# Tuning a minibinder against an Rrf2 family regulator

The target is an Rrf2 family transcriptional regulator from Gemmatimonas.

Target sequence: MNSRLTVAAHVLGMISYLEREEGRGATSDELAQSVGTNAVVIRRVLGQLKSAGLVDTRRGAGGGSVLSRDPRDITLRAVYEAVEDDACTLIGRHASAVGAECPVAPVIASYLDGLYVEAEEALKRTLGEVTVDAMSREVMTRVRSCRGASAHVA

Starting binder: GPYDDLELVARADDGNIRVYKDGNWYIAVFYDGDERVVFEYDADKDSLREAIEEVEEFARKKRAAQ

Predicted starting complex, target first:
Amino acid sequence: MNSRLTVAAHVLGMISYLEREEGRGATSDELAQSVGTNAVVIRRVLGQLKSAGLVDTRRGAGGGSVLSRDPRDITLRAVYEAVEDDACTLIGRHASAVGAECPVAPVIASYLDGLYVEAEEALKRTLGEVTVDAMSREVMTRVRSCRGASAHVA
Amino acid sequence: GPYDDLELVARADDGNIRVYKDGNWYIAVFYDGDERVVFEYDADKDSLREAIEEVEEFARKKRAAQ
Repeated sequence: MNSRLTVAAHVLGMISYLEREEGRGATSDELAQSVGTNAVVIRRVLGQLKSAGLVDTRRGAGGGSVLSRDPRDITLRAVYEAVEDDACTLIGRHASAVGAECPVAPVIASYLDGLYVEAEEALKRTLGEVTVDAMSREVMTRVRSCRGASAHVA
Repeated sequence: GPYDDLELVARADDGNIRVYKDGNWYIAVFYDGDERVVFEYDADKDSLREAIEEVEEFARKKRAAQ
């Protein structure tokens, strides 16, 4: 199962690419095919991105989802913050510690929780160094240079 | 099909246009032979009637160009 960050980053990368290279928006159907998931999941993620002011919906046959901001101004940290509900969702927490009979469980849970907070801050710093534009362009460069890749992505 | 789980809210153009609702989305599908053209609308900004009218106009223009 892909994380919401992974889906959102893929979605924004494709929207950025389609606007840049083809001058059009992206439908939820084509984004779903690109990500390898169903369109209902894509529309949920697009809703979160829209609420964060990162995407909008454009009418018409060449419409669909478009970026609301210059992709050079959208960091992957902003994407992460738009779609993740809990600071430690990617790493996972020790859910079983509450109610455990062993005194070790709550202490290990607390200790690990502190480590996970530090790890997530490091993750956010790394994501803050990458923009949607840079990611989209780098991905397309790598796709074009791979053996067997066609000139068309979409 | 891909829209079986969505609420069908309108049909037009002898059934070649079908409009579904998914939360705050209208998904209007124009079936053109074996292919489909998909239009997406924000239900807060576009009415169902406006969506249908736009897709009907697209269908008329596409037929006239054939």

All structures and binding effects here are model predictions, so experiments could tell a different story.

## Trial 1: E40S

The binder's Glu40, on strand 4, rests against the target's Thr27 and Ser28 and hydrogen-bonds to both the backbone and side chain of Ser28. When E40S is introduced into the starting design, predicted binding declines sharply.

The variant cannot be placed reliably on the target. Serine is short and uncharged, so it probably cannot replace a carboxylate that accepts hydrogen bonds from Ser28. The starting design remains the incumbent, meaning the best so far.

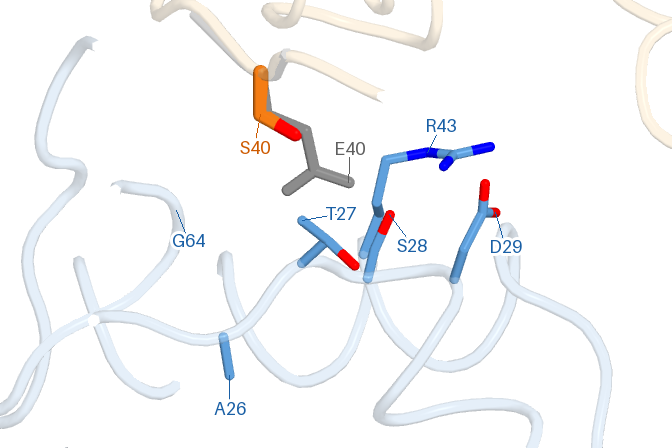
E40S laid onto the earlier pose, with the old side chain gray, the new one orange, and target residues including Thr27, Ser28 and Asp29 blue. These views use one predicted model apiece and draw its polar contacts as dashes; the description keeps to bonds found in a majority of the models.

## Trial 2: L6E

Leu6, in a binder loop, only grazes the target's Val40 and Arg43. The L6E variant is expected to show stronger binding than the incumbent.

Glu6 lies against Arg43 and forms a salt bridge with it. Elsewhere, the binder's Tyr3 gains packing with target Asp29, and its Val38 with target Thr27. The likely benefit is that an underused hydrophobic side chain becomes a charge partner for the arginine. L6E is carried forward.

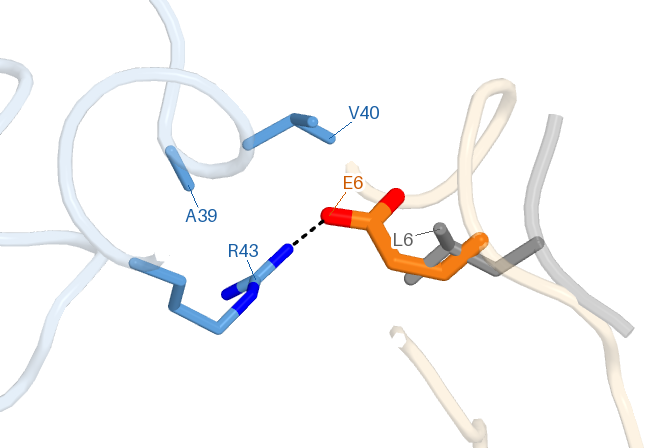
L6E beside the target's Ala39, Val40 and Arg43.

## Trial 3: F58M

Phe58, on the binder's helix, sits against the target's Ala61. So, F58M versus the incumbent: the variant is predicted to bind more weakly.

Met58 hardly reaches Ala61. A broad, rigid ring probably covers the alanine methyl group better than a flexible chain does. Phe58 stays.

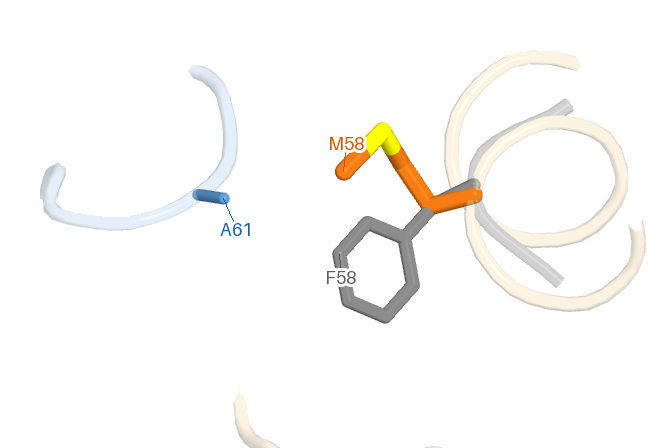
F58M next to the target's Ala61.

## Trial 4: G1N, E6A, E40D and R49E

The binder's Gly1 and helix residue Arg49 have no lasting target contacts, while its Glu6 pairs with target Arg43 and its Glu40 holds target Thr27 and Ser28. Here's the takeaway for G1N, E6A, E40D and R49E together: modelled binding deteriorates.

Asn1, Ala6 and Glu49 do not engage the target. Asp40 keeps the Ser28 hydrogen bonds but packs only against Thr27. The binder's Val38 shifts from target Thr27 to Asp29, and its Tyr41 leaves target Arg59. Losing the Glu6 salt bridge is a plausible cause, given trial 2, but no substitution is isolated here. None is kept.

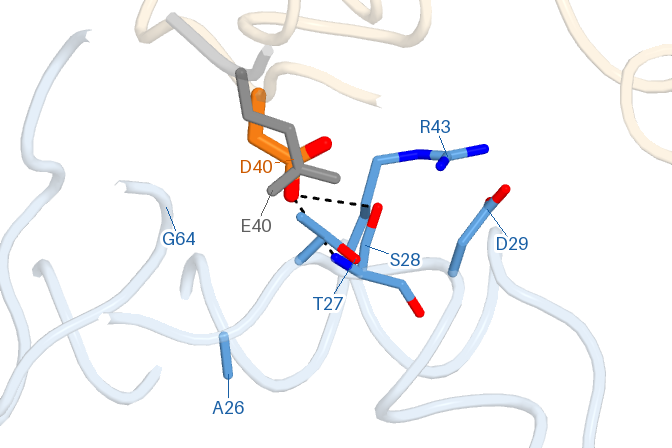
E40D among target residues including Thr27, Ser28 and Asp29.

## Trial 5: F39L

Phe39, on the binder's strand 4, covers Gly60 and Ala61 in a target loop. F39L on this target: probable impairment of binding, by the prediction.

Leu39 makes only glancing contact with that pair, and binder Val38 loses its packing with target Thr27. Glycine leaves the backbone exposed, and a flat aromatic face likely fits there better than branched leucine. The incumbent keeps Phe39.

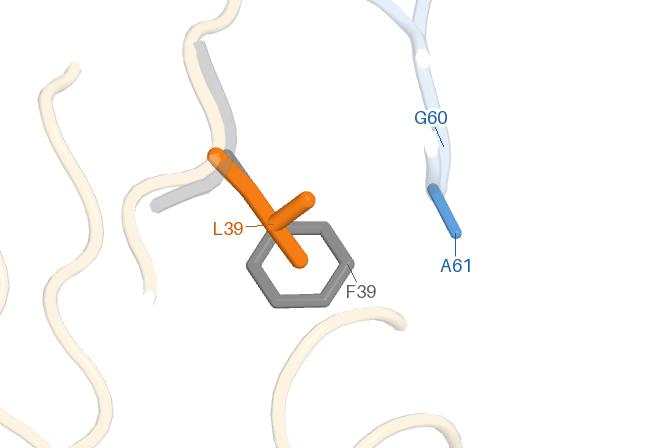
F39L alongside the target's Gly60 and Ala61.

## Trial 6: P2N, L8F, W25F and E40D

The binder's Pro2, in a loop, and Leu8, on strand 1, have no persistent target partners. Its Trp25, on strand 3, leans on target Arg43 and Leu46, and its Glu40 engages target Thr27 and Ser28. Where P2N, L8F, W25F and E40D are made together, this binder's predicted affinity climbs.

Phe25 and Asp40 preserve their predecessors' contacts, while Asn2 and Phe8 add none. Binder Asp5 now hydrogen-bonds to target Asn38, binder Asp42 meets target Thr57, and binder Asp44 forms a salt bridge with target Lys50, although binder Val38 leaves Thr27. Smaller side chains at 25 and 40 may let the binder settle into these extra contacts, but the credit cannot be divided. All four substitutions enter the incumbent.

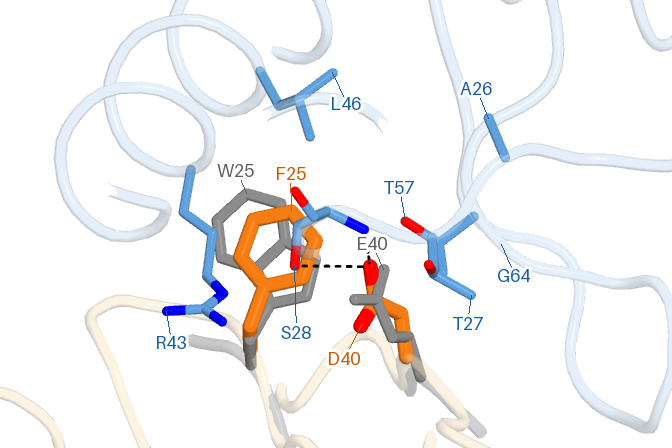
E40D and W25F with target residues including Thr27, Ser28, Arg43 and Leu46.

## Trial 7: K45G

Lys45, in a binder loop, forms a salt bridge with the target's Asp56 and a hydrogen bond to the backbone of its Thr57. When K45G goes into the incumbent, computed binding declines steeply.

Gly45 makes neither contact. The binder also loses the links from its Asp5, Asp44 and Asp46 to target Asn38, Lys50 and Arg59, respectively. It gains a hydrogen bond from Asp42 to target Thr57 and a salt bridge from Glu50 to target Arg59, apparently too little to compensate. Lysine probably anchors this acidic loop, which glycine may also loosen. Lys45 is retained.

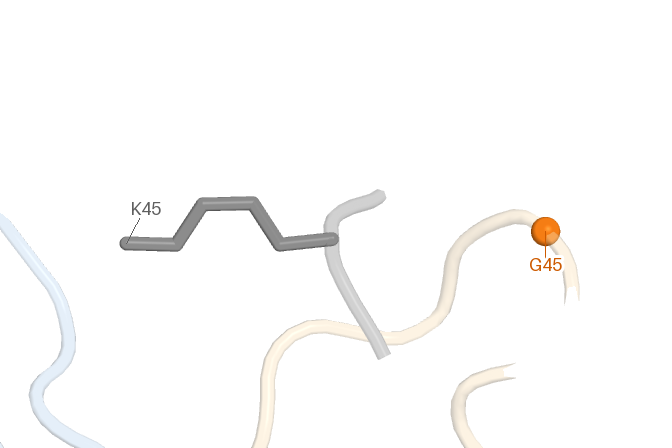
K45G, with the old binder laid onto the new pose and no target residue near enough to draw.

## Trial 8: F25Y, I27M, E50L and E54Q

On the binder's strand 3, Phe25 touches target Arg43 and Leu46, and Ile27 also meets Arg43. On its helix, Glu50 brushes target Arg59, while Glu54 packs and forms a salt bridge with Arg59 and hydrogen-bonds to the target's Gly60 backbone. The variant with F25Y, I27M, E50L and E54Q is expected to bind far more weakly than the incumbent.

No dependable bound arrangement emerges, so the cause is uncertain. Disturbed packing around Arg43 and the removal of negative charge near Arg59 could both contribute. The set is dropped.

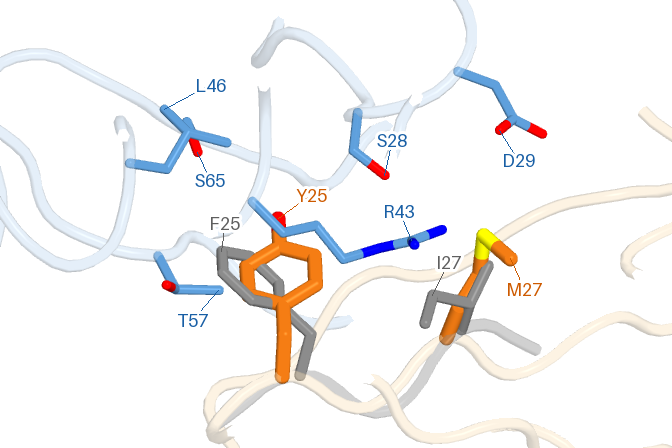
F25Y and I27M with target residues including Arg43, Leu46 and Thr57.

## Trial 9: V37T

Val37 lies on the binder's strand 4 but has no consistent contact with the target. So, V37T versus the incumbent: they are predicted to bind about the same.

Thr37 finds no partner either. Threonine resembles valine in size and shares the beta branching that suits a strand, which may explain the tolerance. The incumbent keeps Val37.

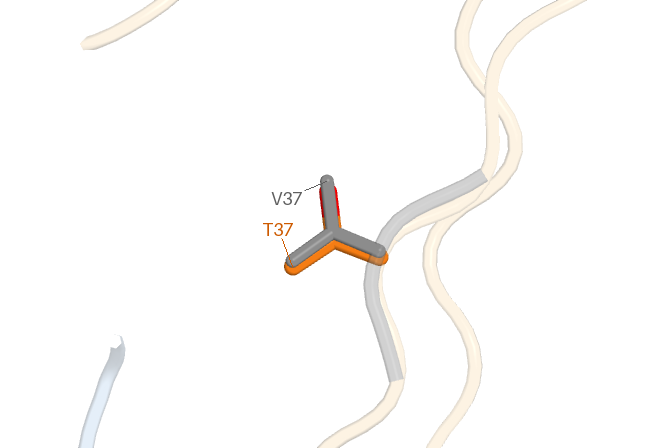
V37T, with no target residue close enough to show.

## Trial 10: F58Y

The binder's Phe58 still reaches from the helix to the target's Ala61. Here's the takeaway for F58Y: predicted binding holds roughly steady.

Tyr58 maintains the packing. Taken with methionine in trial 3, this suggests that the aromatic ring matters and an added hydroxyl makes little difference. Phe58 remains in place.

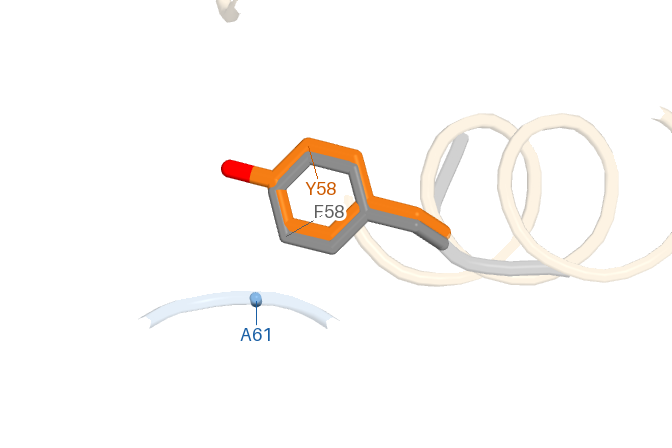
F58Y beside the target's Ala61.

## Trial 11: I27A, D40S, Y41H and K45E

Binder Ile27 touches target Arg43. On strand 4, binder Asp40 holds target Thr27 and Ser28, and binder Tyr41 lies against target Arg59. Binder Lys45 links to target Asp56 and Thr57. I27A, D40S, Y41H and K45E on this target: a large predicted impairment.

The binder has no well-defined placement. Trials 1 and 7 suggest two suspects, serine at 40 and the loss of Lys45, and Glu45 could also repel Asp56. Their individual shares are unknown, and the incumbent stands.

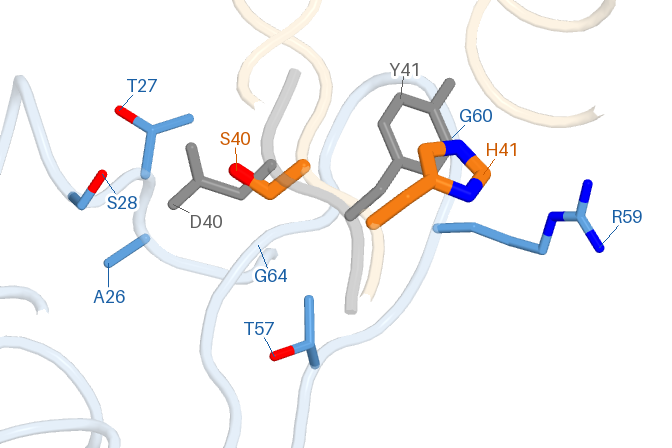
D40S and Y41H laid onto the earlier pose, near target residues including Thr27, Ser28 and Arg59.

## Trial 12: D40E, Y41F, K45D and F58Y

The binder's Asp40 engages target Thr27 and Ser28, its Tyr41 meets target Arg59, its Lys45 holds target Asp56 and Thr57, and its Phe58 covers target Ala61. Where D40E, Y41F, K45D and F58Y are combined, modelled affinity falls a long way.

Glu40 and Tyr58 keep the existing contacts, but Phe41 only skims target Thr57 and Arg59, and Asp45 only skims target Lys50. Binder Asp42 trades its proximity to Asp56 and Thr57 for packing with Lys50, binder Asp44 loses its Lys50 salt bridge, and binder Asp46 gains packing with Arg59. Charge reversal at 45 is a likely contributor, though Y41F may matter too. Nothing carries forward.

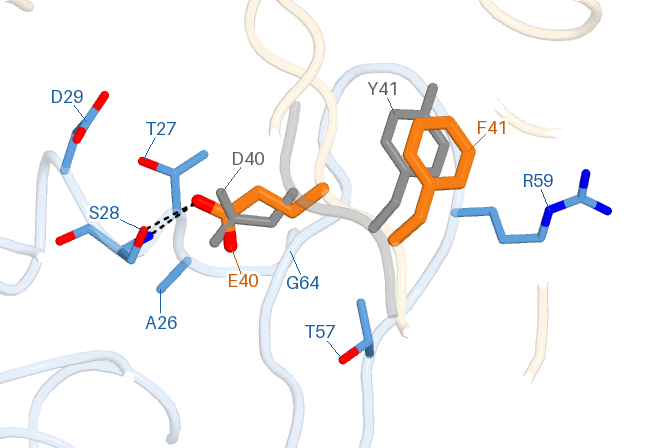
D40E and Y41F with target residues including Thr27, Ser28, Thr57 and Arg59.

## Trial 13: E6P, D22E, D42S and F58Y

The binder's Glu6 and strand 2 residue Asp22 each touch target Val40 and form a salt bridge with target Arg43. Its Asp42, on strand 4, pairs with target Lys50, touches Thr57 and lies near the similarly charged Asp56. Its Phe58 meets target Ala61. When E6P, D22E, D42S and F58Y are introduced, predicted binding declines severely.

There is no trustworthy complex to inspect. E6P and D42S both remove salt-bridging groups, and proline constrains the backbone, so these are plausible causes. F58Y alone is about neutral in trial 10. The incumbent is unchanged.

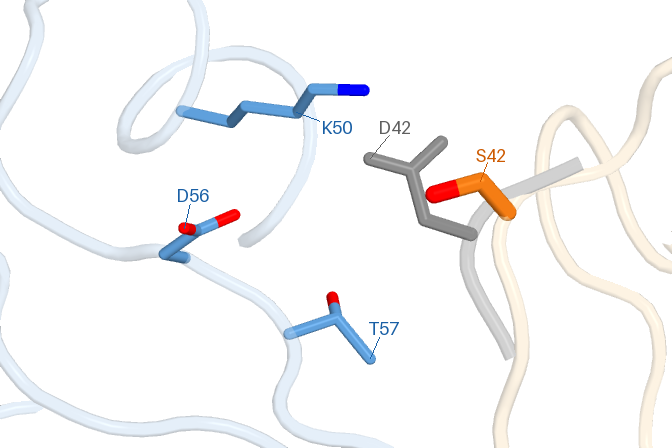
D42S laid onto the earlier pose, beside the target's Lys50, Asp56 and Thr57.

## Trial 14: D22E

The binder's Asp22 sits against target Val40 and Arg43, pairing its charge with the arginine. The D22E variant is expected to show binding on par with the incumbent.

Glu22 keeps all these contacts, so the site seems to accept either length of acid. D22E by itself is therefore unlikely to explain trial 13. Asp22 stays.

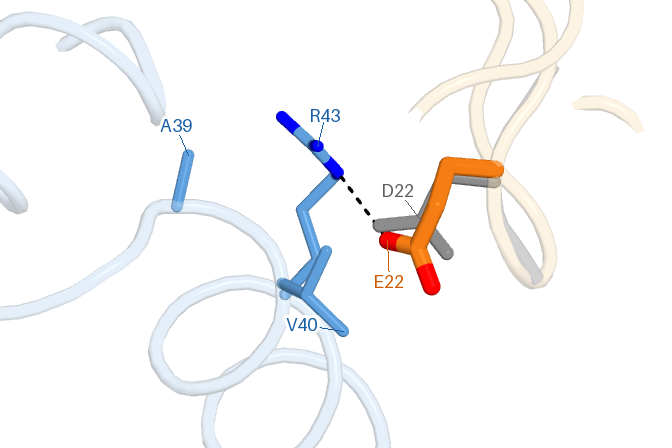
D22E next to the target's Ala39, Val40 and Arg43.

## Trial 15: Y3S

Tyr3, in the binder's N-terminal loop, rests on the target's Asp29 and hydrogen-bonds to it. So, Y3S versus the incumbent: the variant is computed to bind more weakly.

Ser3 has no stable contact, binder Asp5 loses its hydrogen bond to target Asn38, and binder Glu6 loses its packing with target Arg43. Serine retains a hydroxyl but probably lacks the reach to use it, leaving the loop less well seated. Tyr3 is kept.

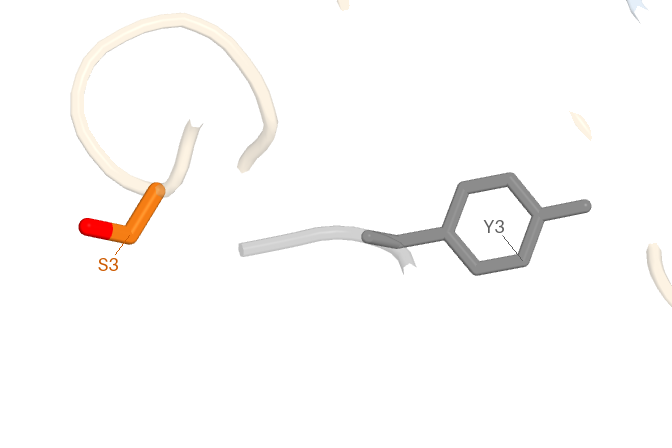
Y3S, with the old binder laid onto the new pose and no target residue within drawing range.

## Trial 16: F39Q

The ring of binder Phe39 lies over the target's Gly60 and Ala61. F39Q on this target: severe impairment is the prediction.

The variant finds no convincing bound position. Leucine in trial 5 gives up the ring, while glutamine also gives up hydrophobic character, which may explain the larger penalty. Phe39 remains.

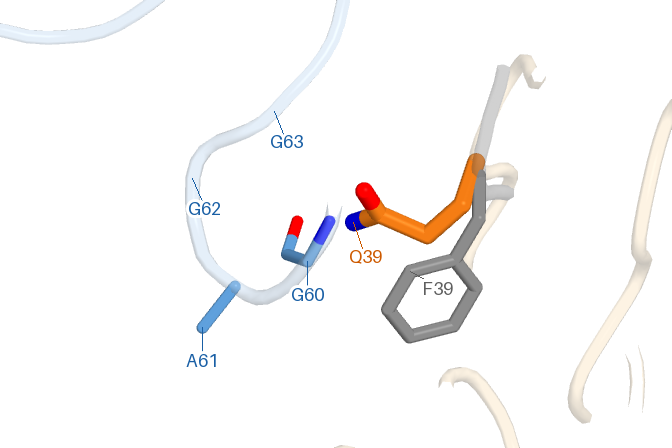
F39Q by the target's Gly60, Ala61, Gly62 and Gly63.

## Trial 17: Y3H, Y41E, D44R and E54F

The binder's Tyr3 engages target Asp29, its Tyr41 touches target Arg59, its loop residue Asp44 pairs with target Lys50, and its Glu54 holds target Arg59 and the Gly60 backbone. Where Y3H, Y41E, D44R and E54F are made, expected affinity drops heavily.

The complex is too uncertain to assign contacts. Arg44 could repel Lys50, and Phe54 cannot reproduce glutamate's polar interactions, but no single cause can be established. These substitutions are discarded.

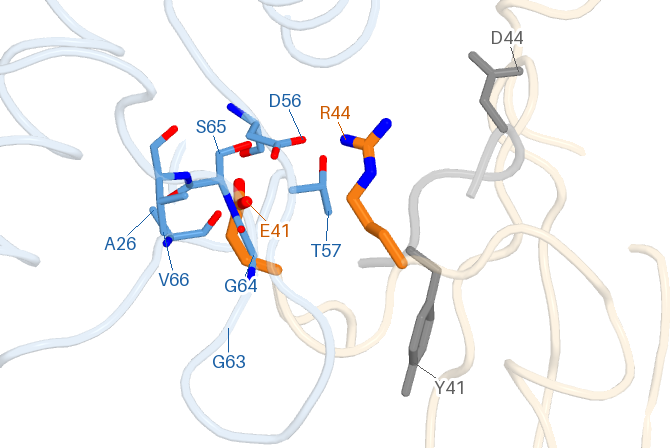
D44R and Y41E laid onto the earlier pose, with target residues including Asp56, Thr57 and Gly64.

## What this target wants from a binder

The best design comes from trial 6 and carries P2N, L6E, L8F, W25F and E40D. It is predicted to bind far better than the start, with a confidently modelled interface.

Final binder: GNYDDEEFVARADDGNIRVYKDGNFYIAVFYDGDERVVFDYDADKDSLREAIEEVEEFARKKRAAQ

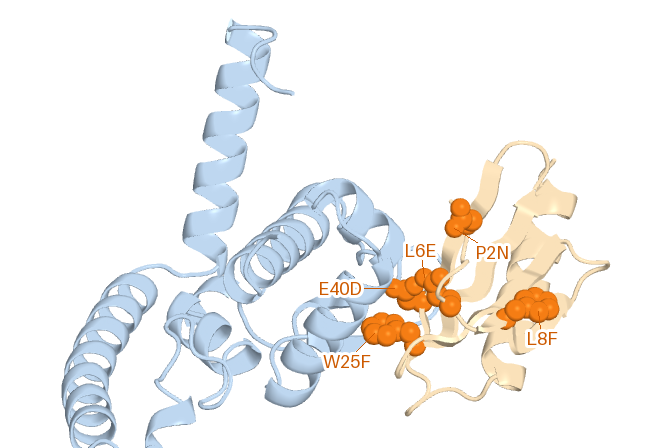
The whole final complex, with the target pale blue, the binder pale orange, and side chains that differ from the start as orange spheres.

The predictions favor acids facing the target's basic residues: binder Glu6 and either Asp or Glu at 22 for Arg43, Asp42 and Asp44 for Lys50, and Asp46 and Glu54 for Arg59. Of these, only Glu6 has its benefit shown by a single substitution. Binder position 40 favors a carboxylate, of either length, for hydrogen bonding to target Ser28. The target's acids have partners too, with binder Lys45 at Asp56, and binder Tyr3 and the untested Arg36 at Asp29.

For packing, the predictions favor aromatic rings on the target's Gly60 and Ala61 loop, with Phe at binder position 39 and Phe or Tyr at 58. Binder Phe25 and Ile27 together cover target Arg43 and Leu46, though neither position is varied alone.

The same predictions argue against serine at binder position 3 or 40, giving up Lys45, and replacing the rings at 39 or 58, even with leucine or methionine, respectively. Combinations that remove salt bridges also consistently fare worse in the models.